# Reading a nanobody interface on a bacterial polymerase

The target is a bacterial RNA-directed DNA polymerase, possibly just one domain: MVIMQQPPEITVAYLFTEHLAKSPRLMEMILERGNMFKALARVRGNKGAPGIDKMTLEQLPGYLKRHWPKIREDLLNGRYKPSPVRRKEIPKPGGGVRLLGIPTVLDRLIQQAIGQVLQEIWDPDQRHI

The starting binder is this nanobody: QVQLVESGGGSVQAGGSLRLSCAASGTTSSIFAVGWFRQAPGKEREGVAALYRILSITYYADSVKGRFTVSLDNAKNTVYLQMNSLKPEDTALYYCAAAKKFGTIVLDEDDYDYWGQGTQVTVSA

Both chains are numbered sequentially, without an antibody scheme. The nanobody's CDR1 and CDR2 loops rest against target helices bearing D107, Q111 and W122, and CDR2 also reaches P82 and V85. CDR3 runs along the target strand from R98 to I102.

Every structure and binding outcome here is a computer prediction, not a measurement. Each trial alters the template, meaning the best design so far.

## Trial 1

Is R53→V with L55→H and L107→N an upgrade over the template? No, it's a predicted downgrade, and the template stays.

In the template, R53 grazes the target's L15 and F16, L55 nestles among target Y80, P82, D107, I110 and Q111, and L107 lies against target L99. The variant has no reliable pose, but making two contacting leucines polar plausibly costs it.

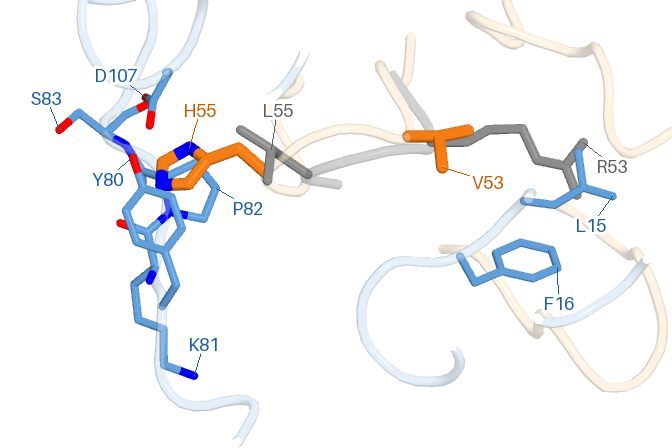
L55→H and R53→V overlaid on the template's pose near target L15, F16, P82 and D107, with old side chains gray, new ones orange and target residues blue. Each close-up shows one of several predicted models, with close polar atoms joined by dashes; the text goes by what most predictions agree on, which may be fewer bonds.

## Trial 2

What consequence do R53→L and F102→N have for binding? It is predicted to strengthen, making this the template.

In CDR3, N102 hydrogen-bonds to the target's Q111 and Q112, where phenylalanine leaned on Q111 and G115. L53 only brushes target F16, though it removes a charge beside that ring. Either could help. The pose shifts, and binder S29 leaves target W122.

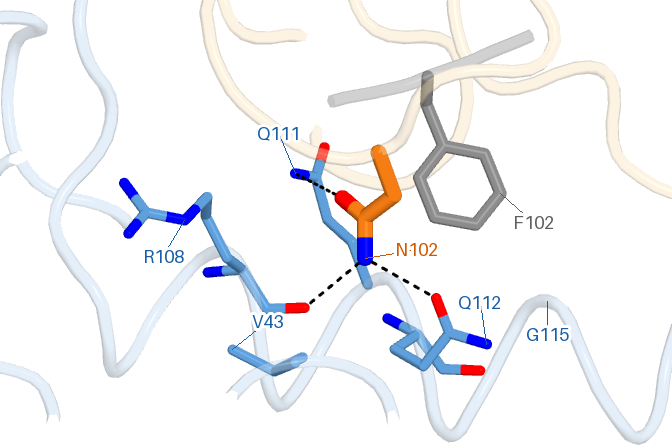
F102→N beside target Q111, Q112 and G115.

## Trial 3

How does binding shift, if at all, with S29→F and F32→S? It hardly shifts in the prediction, so neither is kept.

Within CDR1, position 29 goes from skimming the target's Q119 to lying against W122 and D123, while position 32 gives up target G115. Gaining one aromatic contact may offset losing another.

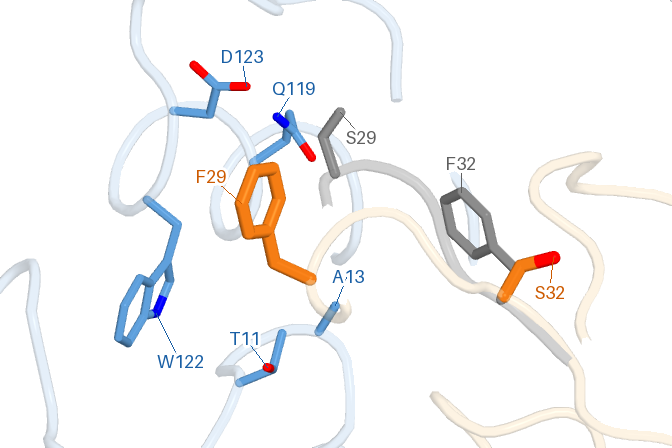
S29→F and F32→S near target Q119, W122 and D123, with the old binder overlaid on the new pose.

## Trial 4

With T28→S and L55→A, is binding tightened or loosened? Loosened, by the look of the prediction, and both are dropped.

No dependable pose emerges. Binder T28 had no lasting contact, so suspicion falls on position 55: alanine is probably too short to fill leucine's place among target P82, D107, I110 and Q111.

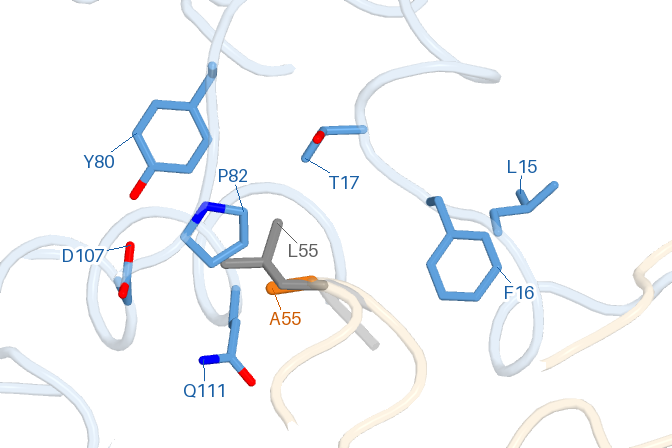
L55→A with target Y80, P82, D107 and Q111.

## Trial 5

If we introduce L55→Y and S56→Y, should we expect improvement? No, expect a steep decline; the template stands.

Binder S56 had no regular partner, and L55 was already surrounded by target residues. Two large rings may crowd this part of CDR2, though the pose is too uncertain to confirm that.

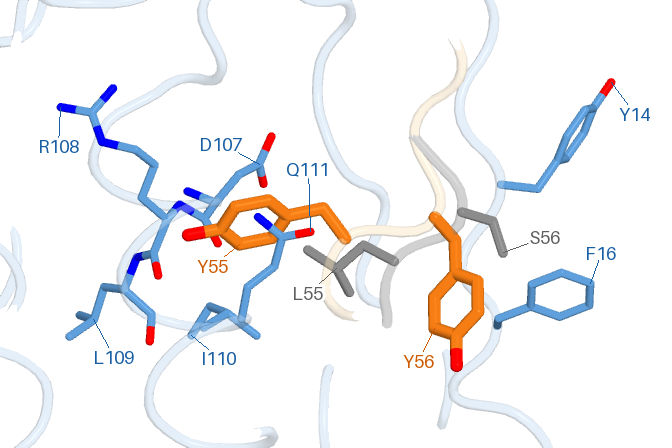
L55→Y and S56→Y overlaid on the template's pose near target F16, D107, I110 and Q111.

## Trial 6

True or false: S56→M, I57→V and N102→F together strengthen binding? False; predicted binding gets far weaker, and the set is discarded.

The changes enlarge the idle S56, shorten I57 where it meets target P82, and remove N102's side-chain bonds to target Q111 and Q112. Without a credible pose, the blame cannot be assigned.

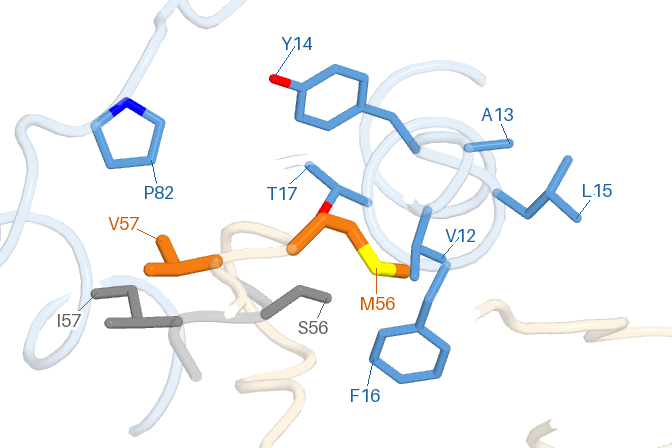
S56→M and I57→V with target L15, F16, T17 and P82.

## Trial 7

Is Y59→I with T104→L an upgrade? No, it's a predicted sideways move, and the template holds.

Y59 spans the target's V85, R87 and L99 to G101, hydrogen-bonding to the L100 backbone. Isoleucine retains only L99. Position 104 keeps target I102 and trades L100 for R108. Tyrosine's broad footprint may be worth less than it looks, unless L104 compensates.

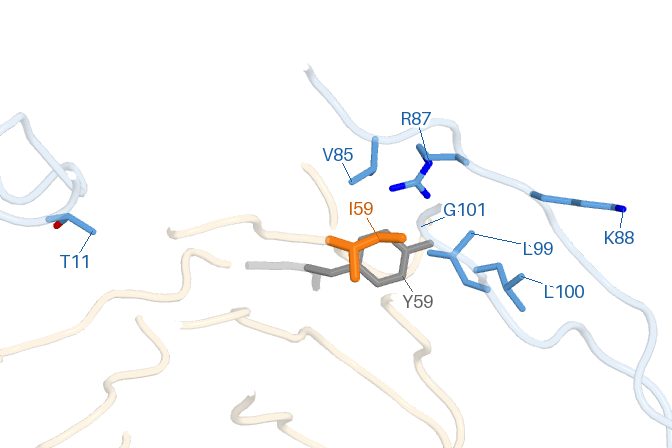
Y59→I beside target V85, R87, L99 and L100.

## Trial 8

What do Y59→N, N102→F and T104→D do to binding? The model has it strengthening, and all three enter the template.

D104 exchanges contacts with the target's L100 and I102 for a salt bridge to its R108, an attractive explanation that is not tested alone. N59 touches just target V85 and L99. F102 rests on target Q112 and G115, so asparagine's hydrogen bonds appear dispensable. As the pose shifts, binder F32 reaches target Q119.

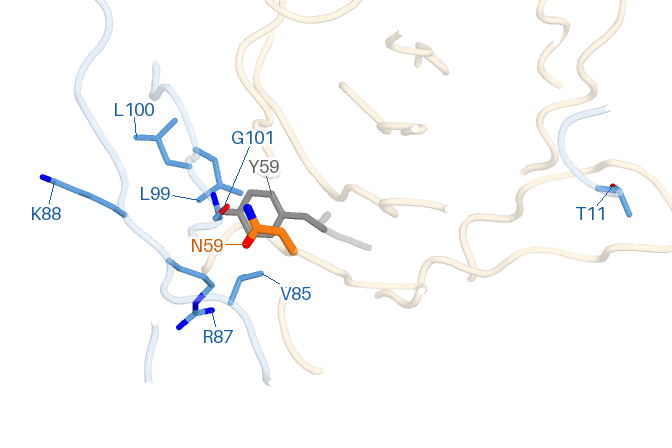
Y59→N beside target V85, R87, L99 and G101.

## Trial 9

Which way does binding move with N59→Y, E109→P and Y112→F? Downward, as modelled, so the template is unchanged.

Tyrosine 59 recovers its broad footprint, but proline 109 forfeits glutamate's salt bridge to target K92 and may stiffen CDR3. Binder position 112 has no stable contact either way. The pose also moves. A richer set of contacts at one position does not guarantee a better design.

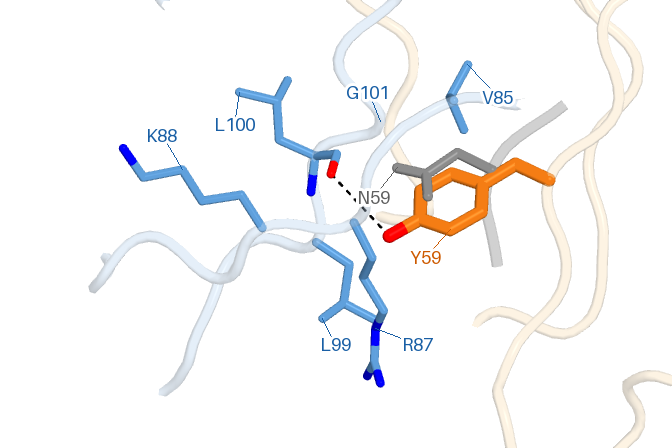
N59→Y beside target V85, R87, L99 and L100.

## Trial 10

Do Y52→N and I105→V tighten or loosen binding? They tighten it in the prediction, and both carry forward.

N52 hydrogen-bonds to the target's Q111, a polar partner that tyrosine merely pressed against. V105 keeps the backbone bond to target G101 and adds V85. The smaller side chains may let the binder settle: in the shifted pose, I57 reaches target D107 and N59 reaches target G101.

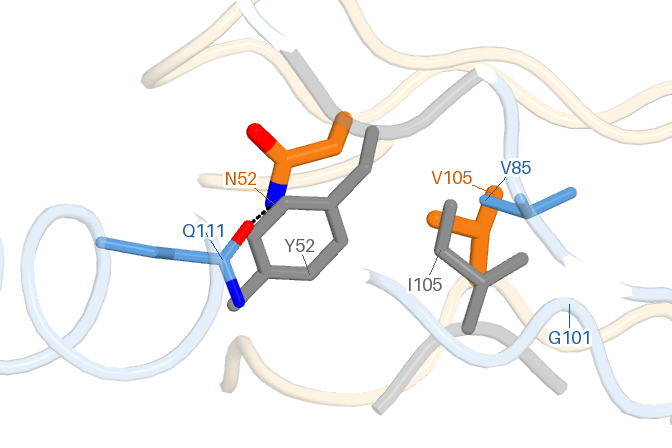
I105→V and Y52→N with target V85, G101 and Q111.

## Trial 11

Should we expect I57→T and D111→Y to improve the binder? No, expect no meaningful difference; neither is adopted.

T57 retains target P82 but loses D107, Y111 abandons aspartate's salt bridge to target R98, and binder L55 leaves target I110. The contacts do not explain why these losses cost so little.

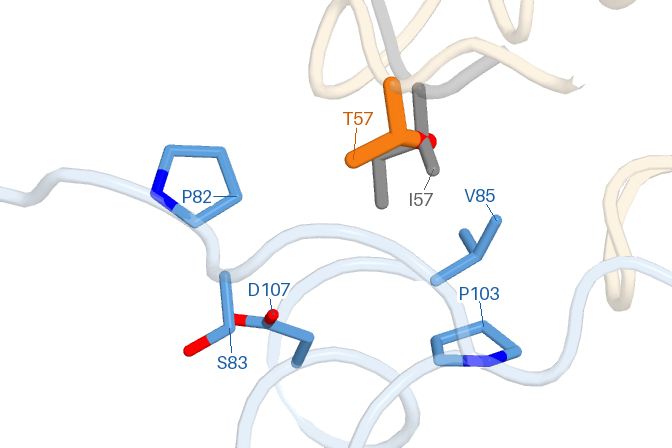
I57→T near target P82, V85 and D107.

## Trial 12

True or false: L55→K with D104→E strengthens binding? False; computed binding falls sharply, and the template remains.

There is no trustworthy pose. The template's D104 only skims the target around I102 and R108, and glutamate preserves its charge. Lysine is the likelier culprit, putting a charge in leucine's largely nonpolar niche, even with target D107 nearby.

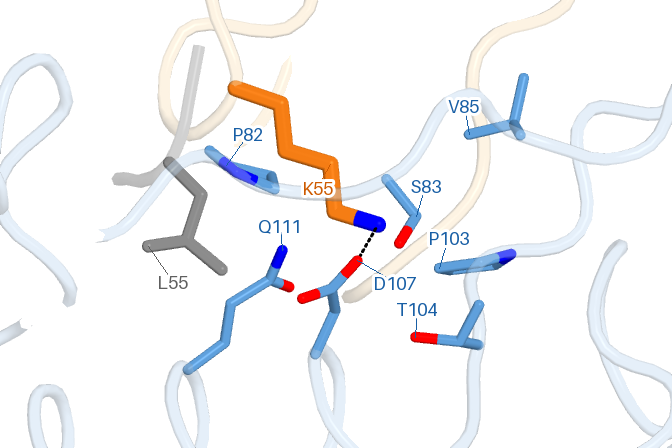
L55→K with target P82, P103, D107 and Q111.

## Trial 13

Is L107→F an upgrade over the template? No, the prediction makes it a sideways move, and leucine stays.

L107 lies against the target's L99 and shares a backbone hydrogen bond with it. Phenylalanine loses both and meets target V85 instead. The pose shifts, with gains and losses elsewhere that seem to cancel.

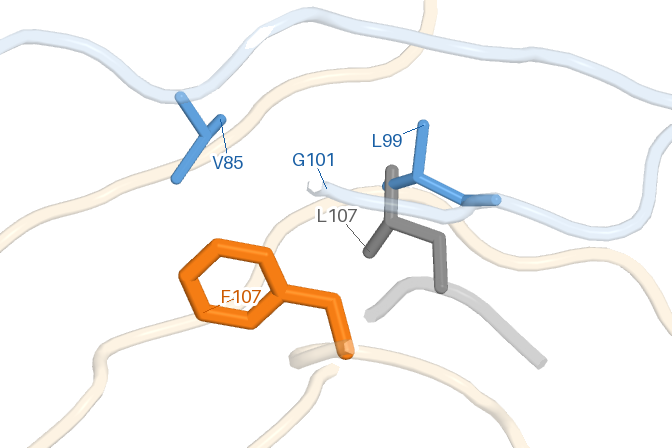
L107→F near target V85, L99 and G101, with the old binder overlaid on the new pose.

## Trial 14

What consequence does I57→V have for binding? Predicted binding becomes stronger, and valine joins the template.

One carbon smaller, it moves from the target's P82 and D107 to V85. Binder L55 trades target I110 for P103, and N59 lets go of target V85. A subtly better CDR2 fit is the likely reason. Since valine helps alone here, trial 6's decline probably arose from its companions or the different template.

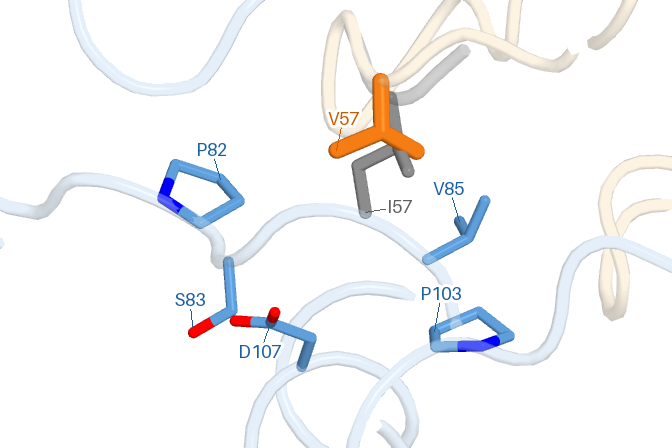
I57→V near target P82, V85, P103 and D107.

## Trial 15

How does binding shift with T28→F, N52→D and D113→Q? Upward, according to the model, and this becomes the template.

Where threonine grazed the target around I10, F28 sets a hydrophobic ring against I10 and W122. D52 preserves the hydrogen bond to target Q111, and position 113 remains without a steady partner. Binder S29 leaves target W122, while D104 swaps target I102 for a salt bridge to R108. The ring is a plausible contributor, but shares the credit.

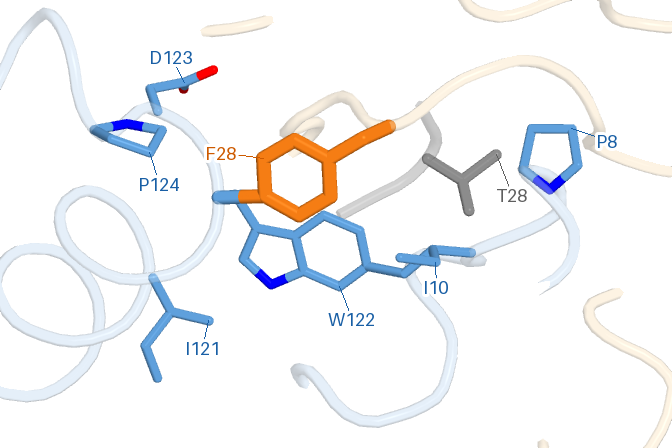
T28→F near target I10, I121 and W122, with the old binder overlaid on the new pose.

## What this target wants

The best design comes from trial 15, with a confidently modelled interface and predicted binding far better than the start: QVQLVESGGGSVQAGGSLRLSCAASGTFSSIFAVGWFRQAPGKEREGVAALDLILSVTNYADSVKGRFTVSLDNAKNTVYLQMNSLKPEDTALYYCAAAKKFGDVVLDEDDYQYWGQGTQVTVSA

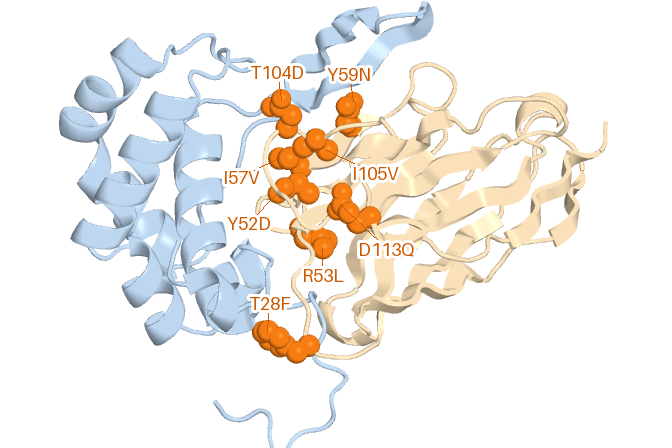
The final complex, with the target pale blue, the binder pale orange and side chains that differ from the start as orange spheres.

In CDR2, the predictions favor leucine at 55, among target P82, P103, D107 and Q111. Around it they favor a small hydrogen-bonding residue at 52 for target Q111, leucine at 53 by target V12, and valine at 57 against target V85. Position 59 does not need a large ring.

Aromatic side chains suit the helical face and its surroundings: binder F28 meets target I10 and W122, F32 meets L118 and Q119, and F102 meets Q111, Q112 and G115, although asparagine also served at 102.

In CDR3, the favored design pairs the backbones of V105 and L107 with target G101 and L99. Its aspartates at 104, 108 and 111 answer the target's R108, K92 and R98 respectively, though the last appears replaceable.

Above all, the predictions argue against replacing binder L55: histidine, alanine, tyrosine and lysine each came with a decline and no reliable pose. Bulk at binder position 56 also accompanied steep declines. Both warnings are inferences, because those changes were never tried alone.